# Shaping a minibinder against an SprT-like protein

Our target was an SprT-like domain-containing protein from Candidatus Falkowbacteria. The site centred on a helix near its N-terminus, where hydrophobic and charged side chains lay together, and took in neighbouring loops and a stretch near the C-terminus.

The target sequence: MIINQEEFVKILFARVCAILAHPELQLRFIKRQGSKSATRFVKGYINLKTKIIGLDIYTPKRLKPKSANGLIRTICHEVAHLQKPPFRQRYRGHLIFRQHFPVFYRQVTRNVNKIKKDKVLHSYFQK

The starting binder, 66 residues long: MFNLKKMSEKELINILEKGNKKEGKELLKEMAKEPEKISPELFKAALKYAMKELKEQEEEEKKKKQ

Folding the sequences together gives this model.
């Protein structure tokens, strides 16, 4: 395990959430206890009731510039679920739960663009 | 152990940039307790420290596998 990886991700997460005006969000790390089920391979999640975002940082290449970019984009995506909440839609007698829709994706783009303007974090979006 | 309330931001940045590995590790630990209070300049120094540590660890791992 790389020294201070969890500590740095906590610091990164706090800055991203502050930029996005959601400093109340809390971080939890996803544990990969040898399980690779589909639900445990997601890059992150958000619990809208507890305001907890889960992040997967236990891959071998975490904390590299590409990994920081990926973590930032994952955080922006999960925050967008809070900003543009999922909704239920009736279709042919069934309730369908919509999480990823055009307005949501536009919010993800806005979130990423806000981070790109940050004087510290913008450099992780340049090749 | 660092007392972030008694130390100036310049002192903290200097430790992350020029201090030994033990000091940098302990400082980052203390910073992570209240990450929302970290200034942009201190954040930049902490990021540089973390990336330097990652690079050094990757080089050590390569030597073991060669």
């Amino acid at each position: 395990m790389i020294i201070n990886q969890e500590e740095f991700v906590k610091i990164l997460f706090a800055r991203v959430c502050a930029i996005l005006a959601h400093p109340e969000l809390q971080l939890r790390f996803i544990k990969r206890q040898g399980s690779k089920s589909a639900t445990r391979f997601v890059k992150g999640y958000i619990n809208l009731k507890t305001k907890i975002i889960g992040l997967d940082i236990y891959t071998p290449k975490r904390l590299k510039p590409k990994s920081a970019n990926g973590l930032i984009r994952t955080i922006c995506h999960e925050v967008a679920h809070l900003q543009k909440p999922p909704f239920r839609q009736r279709y042919r007698g069934h309730l369908i739960f919509r999480q990823h829709f055009p307005v949501f994706y536009r919010q993800v783009t806005r979130n990423v663009n806000k981070i790109k303007k940050d004087k510290v974090l913008h450099s992780y979006f340049q090749k | 152990m660092f007392n972030l309330k008694k130390m100036s931001e310049k002192e903290l940045i200097n430790i992350l940039e020029k201090g030994n590995k033990k000091e940098g590790k302990e400082l980052l630990k203390e910073m992570a307790k209240e990450p929302e209070k970290i200034s942009p300049e201190l954040f930049k120094a902490a990021l540089k420290y973390a990336m330097k540590e990652l690079k050094e660890q990757e080089e050590e791992e390569k030597k073991k596998k060669q």

Every structure and outcome here came from computation, with no assay behind it. Each variant was built on the best design so far, the working design, and compared with it. Edited residues always belong to the binder.

## P35A/I38L/F43A/Y49F

Pro35 and Ile38 both touched target Ile11, Phe43 sat among target Phe8, Ile11, Leu12 and their neighbours, and Tyr49 hydrogen-bonded to target Asn4. Predicted affinity was lower, and the variant could not be placed reliably. Losing the ring at 43 or the hydroxyl at 49 may have mattered, but no edit was isolated.

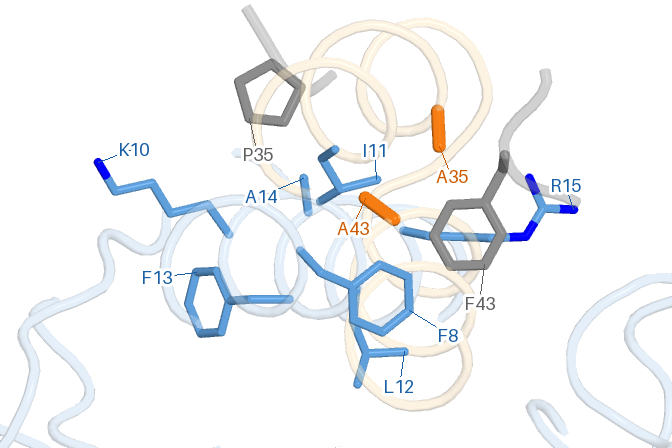
F43A and P35A laid onto the earlier pose near target Phe8, Ile11 and Ala14, with old side chains gray, new ones orange and target residues blue. Throughout, dashed lines are the polar contacts of just the one model drawn; the text goes by what most predictions agree on, which may be fewer bonds.

## Q57D

Gln57, on the binder's third helix, hydrogen-bonded to the backbone of target Met1 and touched target Ile2. With aspartate, the modelled interaction got weaker. No dependable pose emerged, perhaps because aspartate is shorter and lacks glutamine's hydrogen-bond donor.

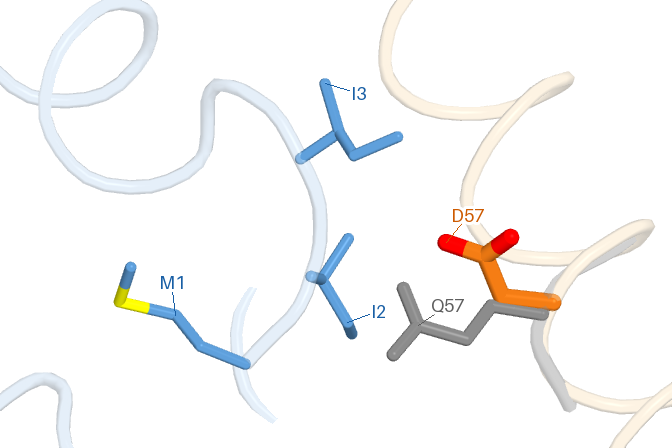
Q57D laid onto the earlier pose beside target Met1, Ile2 and Ile3.

## P35F/P40N/E53D/L54P

Pro35 lay against target Ile11 and Ala14, and Pro40 against target Arg15, Lys119 and Val120, while Glu53 and Leu54 only grazed the site. Predicted affinity fell, leaving the placement uncertain. Proline at 54 could have disrupted the third helix, though any of the edits might have contributed.

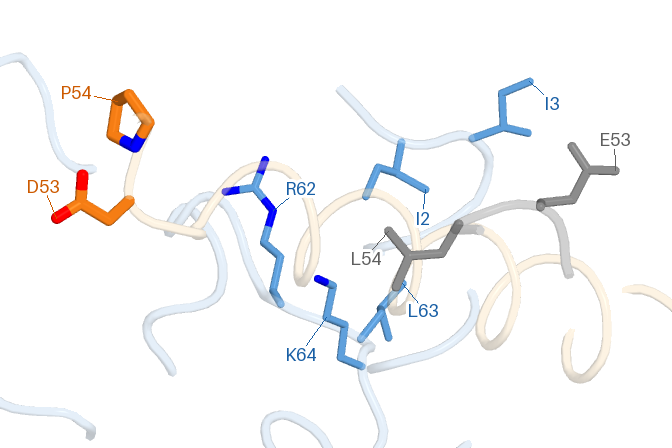
L54P and E53D laid onto the earlier pose near target Ile3, Leu63 and Lys64.

## L28V/M51L

Leu28, in the second helix, met target Asn4, Glu7 and Ile11, while Met51 met the target's Leu63 to Pro65. The pair weakened the modelled interaction and gave no clear pose. Both replacements have less reach, which may have loosened the fit.

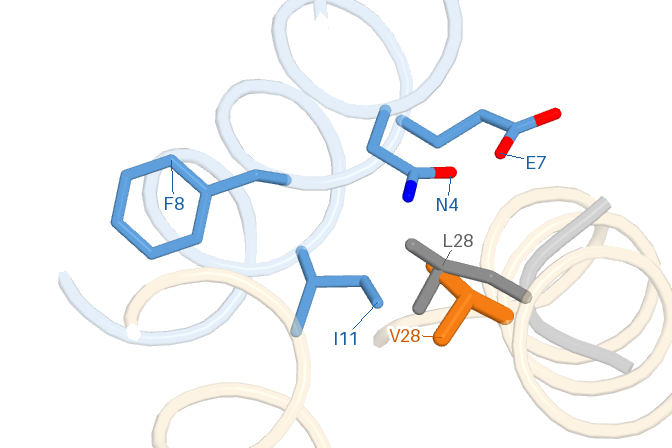
L28V with target Asn4, Glu7, Phe8 and Ile11.

## A32G/A46L

Ala32 rested against target Glu7 and Lys10, and Ala46 brushed target Phe8. This variant had lower predicted affinity. Its contacts were unresolved, but glycine may have destabilized the second helix, or leucine crowded the interface.

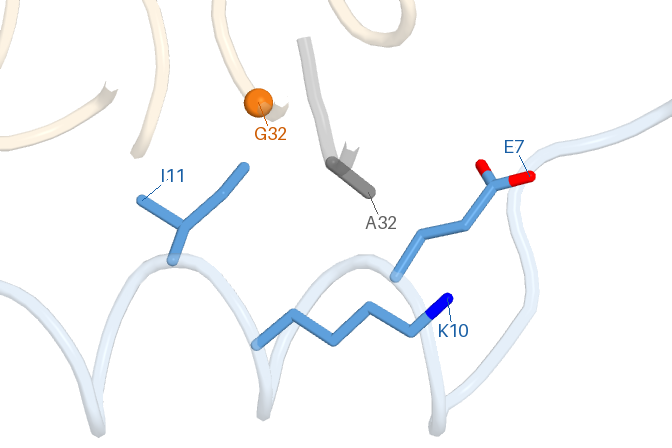
A32G with target Glu7, Lys10 and Ile11.

## G24H/K25N/M31F/E58D

Gly24 had no regular partner, Lys25 touched target Ile3 and Asn4, Met31 touched target Ile11, and Glu58 formed a salt bridge with target Lys64. The modelled interaction got weaker. Without a trustworthy pose, the cause stayed open.

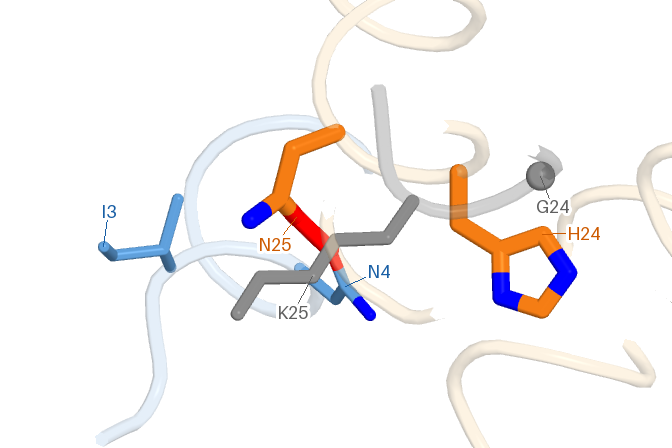
K25N and G24H near target Ile3 and Asn4.

## P35Y

Pro35 sat in the loop between the second and third helices, against target Ile11 and Ala14. Tyrosine lowered predicted affinity, and the binder found no settled position. A compact, rigid residue probably suited this turn, consistent with the earlier variants carrying alanine or phenylalanine there.

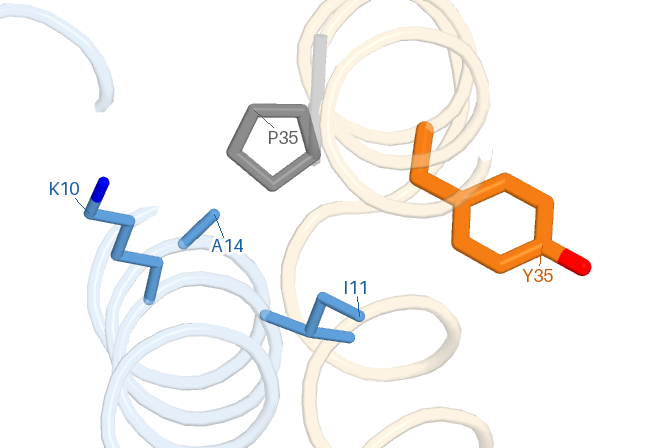
P35Y laid onto the earlier pose near target Lys10, Ile11 and Ala14.

## E36L

Next door, Glu36 made only glancing contact with target Ala14. Predicted affinity was far higher with leucine, and this became the working design. Leu36 lay against target Arg15 and Ala18, although some contacts elsewhere disappeared. In this pose, a nonpolar side chain probably covered the alanine and the arginine's hydrocarbon stem better than glutamate could.

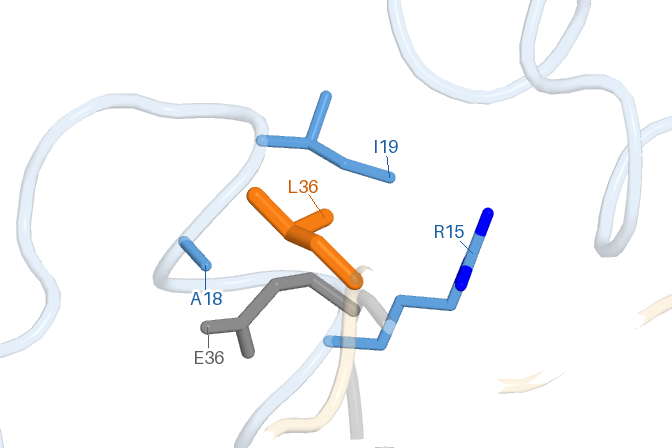
E36L near target Arg15, Ala18 and Ile19, with the old binder laid onto the new pose.

## P40R

Pro40, at the start of the third helix, now touched target Val120. Arginine made the modelled interaction weaker. It kept that contact but came close to target Lys119, and as the binder shifted, its Leu28 lost target Glu7, Phe8 and Ile11. Repulsion between the positive charges was a plausible cause.

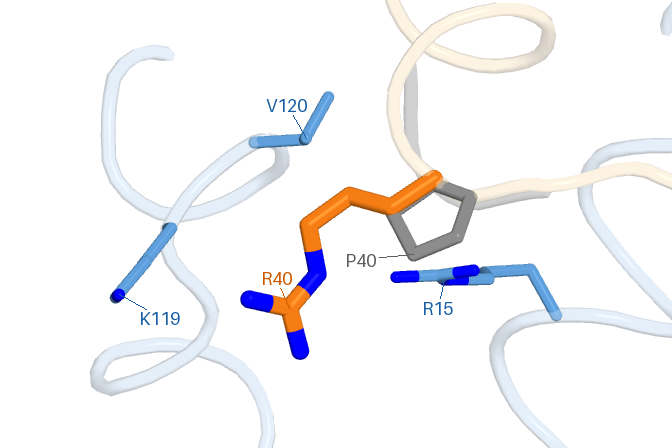
P40R near target Arg15, Lys119 and Val120, with the old binder laid onto the new pose.

## I38K

Ile38, in the loop, had a backbone hydrogen bond with target Arg15. Predicted affinity dropped sharply. Lys38 made no lasting contact, the pose moved, and binder Met31 left target Ile11. Since lysine has the same backbone, the effect was probably indirect, with a charge unsettling a loop that favored a hydrophobic residue.

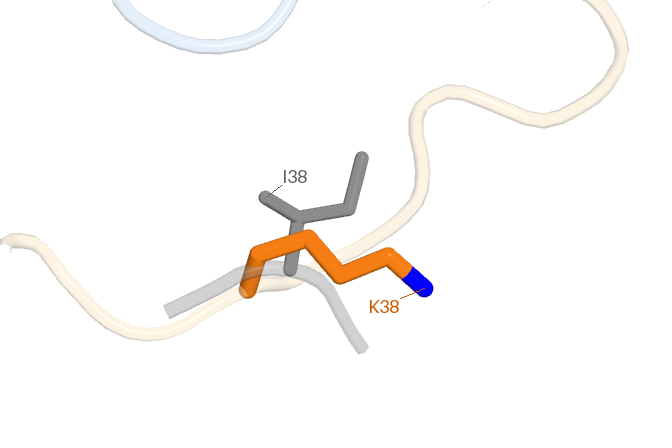
I38K, with the old binder laid onto the new pose and no target residue near enough to draw.

## L36T/L54I

Leu36 covered target Arg15 and Ala18, while Leu54 skimmed target Ile2, Asn4 and Gln5. The modelled interaction became much weaker. In a shifted pose, Ile54 reached target Pro65, but Thr36 merely brushed target Ala14. Giving up the leucine's contacts at 36 may explain the result, though the edits were not separated.

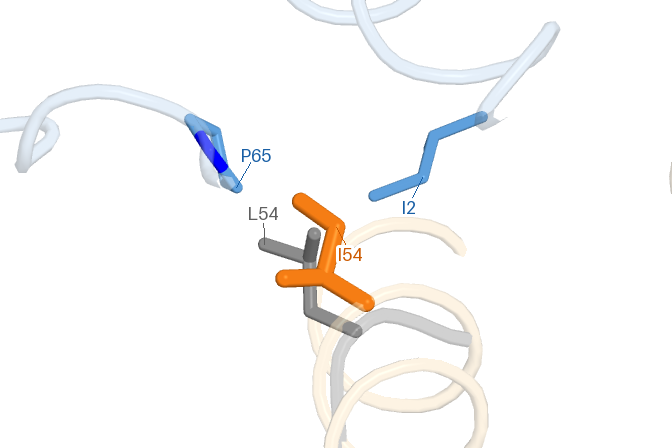
L54I near target Ile2 and Pro65, with the old binder laid onto the new pose.

## F43T/L54I

Phe43 contacted target Phe8, Ile11, Val120, Leu121 and Tyr124, and Leu54 still only skimmed the target's N-terminus. Predicted affinity rose greatly, and both edits entered the working design.

The binder repositioned, leaving Thr43 in light contact and settling Ile54 against target Asn4, Gln5, Phe8 and Pro65. Notice that L54I had now appeared in two opposite outcomes. Removing the bulky ring may have allowed a pose in which isoleucine fitted, so the credit belonged to the pair.

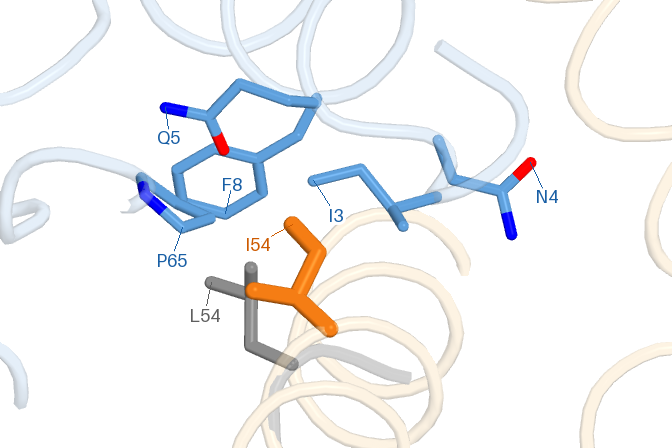
L54I among target Asn4, Gln5, Phe8 and Pro65, with the old binder laid onto the new pose.

## A32K/P40D

Ala32 was tucked against target Glu7, Lys10 and Ile11, and Pro40 against target Lys119. The result was a much weaker modelled interaction. Yet salt bridges had formed, from Lys32 to target Glu7 and from Asp40 to target Arg15 and Lys119. Lys32 also approached the like charge of target Lys10, and binder Pro35 lost target Ile11 and Ala14. Repulsion and poorer packing apparently outweighed the new bridges.

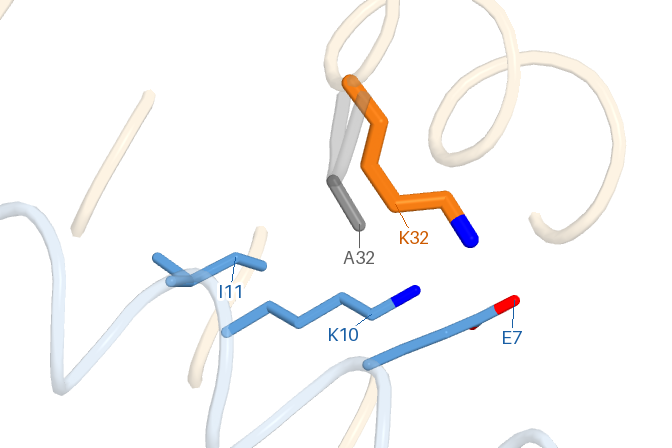
A32K with target Glu7, Lys10 and Ile11.

## K25S/P40T/L47A/Y49R

Lys25 and Tyr49 grazed target Asn4, Pro40 touched target Lys119, and Leu47 nestled among target Phe8, Ile11, Leu12 and Tyr124. Predicted affinity was far lower, with no reliable placement. Trimming Leu47 away from that hydrophobic patch was the likeliest cause, although it was not tested alone.

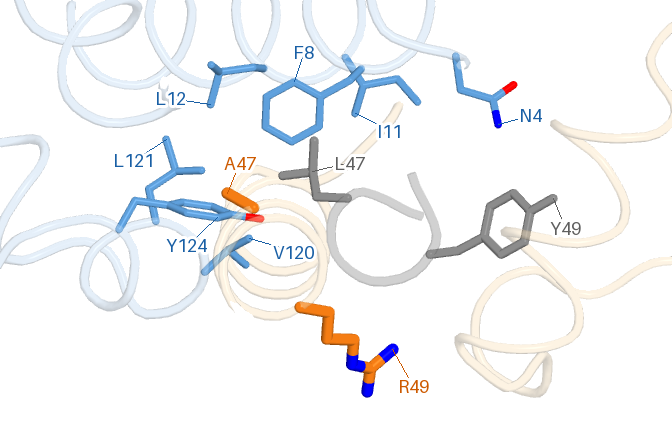
L47A and Y49R laid onto the earlier pose near target Asn4, Phe8, Ile11, Leu12 and Tyr124.

## A32N/K44F/L47M/E53Q

Ala32 faced target Glu7, Lys10 and Ile11, Lys44 touched target Val120, Leu47 occupied the hydrophobic patch, and Glu53 brushed target Asn4. The modelled interaction weakened greatly.

Asn32 hydrogen-bonded to target Glu7, Phe44 and Met47 kept the old partners, with Met47 adding target Leu121, and Gln53 rested on target Asn4. Those contacts did not explain the drop. Binder Leu28, Pro35 and Gln57 did lose contacts, perhaps because a larger residue at 32 disturbed the fit.

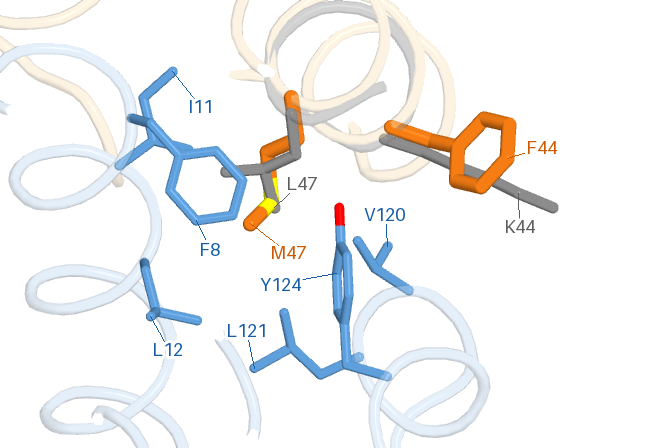
L47M and K44F with target Phe8, Leu12, Val120, Leu121 and Tyr124.

## L36N/P40S

Leu36 by now touched target Ala14 and Pro23, and Pro40 still met target Lys119. Predicted affinity was essentially unchanged, so the working design stayed. Asn36 hardly reached target Ala14, while Ser40 hydrogen-bonded to target Arg15. That bond may have offset the lost packing, or Leu36 may have mattered less in this pose.

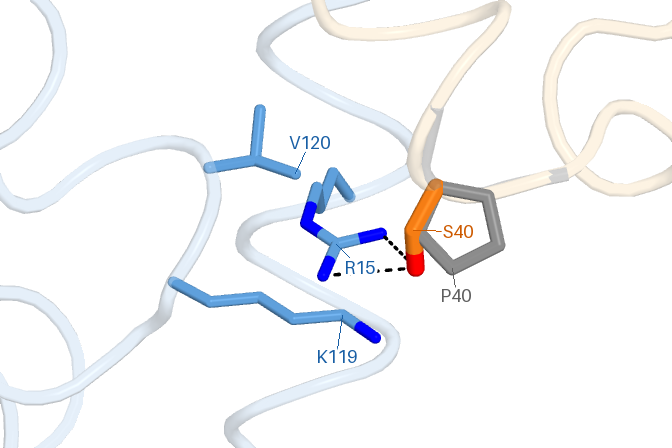
P40S with target Arg15, Lys119 and Val120.

## E9D/I38L/M51Q/E58M

Glu9 and Ile38 had no persistent target contact, Met51 touched target Phe8, and Glu58 touched target Pro65. The modelled interaction got stronger, and all four edits were kept.

Leu38 reached target Ile11, and Met58 lay on target Pro65. Gln51 touched target Phe8 and Tyr124, while binder Leu47 lost the latter, and Asp9 remained without a partner. Better nonpolar packing at 38 and 58 may have helped, but no edit could be singled out.

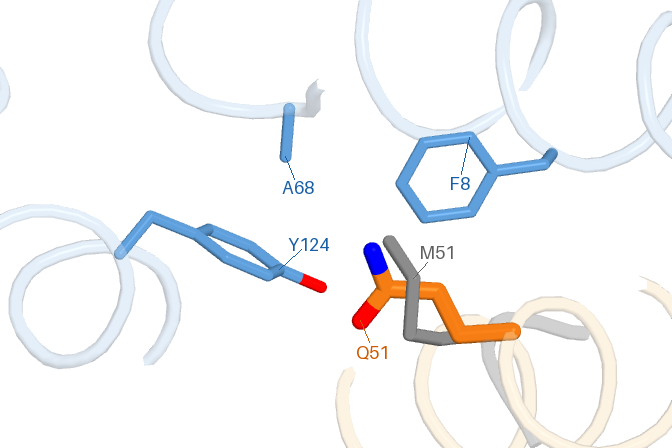
M51Q with target Phe8, Ala68 and Tyr124.

## E9D/E36L/I38L/F43T/M51Q/L54I/E58M together

That last variant was the best overall, with a confidently modelled interface and far higher predicted affinity than the start.

Its sequence: MFNLKKMSDKELINILEKGNKKEGKELLKEMAKEPLKLSPELTKAALKYAQKEIKEQMEEEKKKKQ

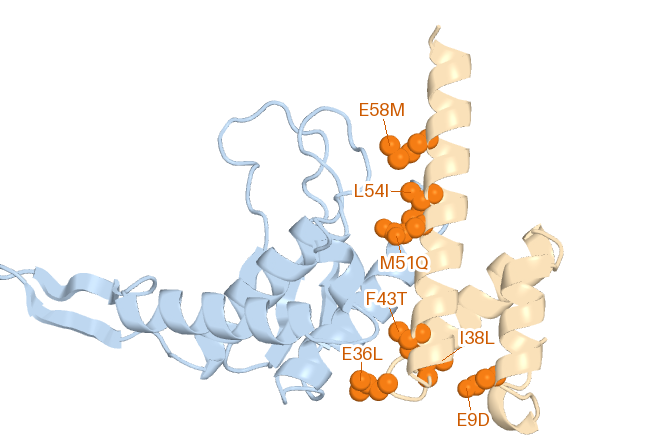
The whole final complex, with the target pale blue, the binder pale orange and side chains that differ from the start as orange spheres.

So what did this target want? The predictions favored aliphatic side chains over its hydrophobic helix face: Leu47 against target Phe8, Ile11 and Leu12, Ala50 beside target Phe8, and Pro35 and Leu38 on target Ile11. Leucine at 36 helped greatly in place of glutamate, though asparagine was later tolerated alongside Ser40. Along the binder's second helix, they favored keeping Leu28 and a small Ala32 beside target Glu7.

At the other end, they favored Gln57, hydrogen-bonding to the backbone of target Met1 and Ile3, and nonpolar Ile54 and Met58 against target Pro65, with Ile54 accompanied by the smaller Thr43.

They argued against positive charge at 38 or 40 and against replacing Pro35 or Gln57. Variants that changed Ala32 or Leu47 also fared poorly, always in combination with other edits. Above all, new salt bridges and hydrogen bonds did not raise predicted affinity when the surrounding packing was lost.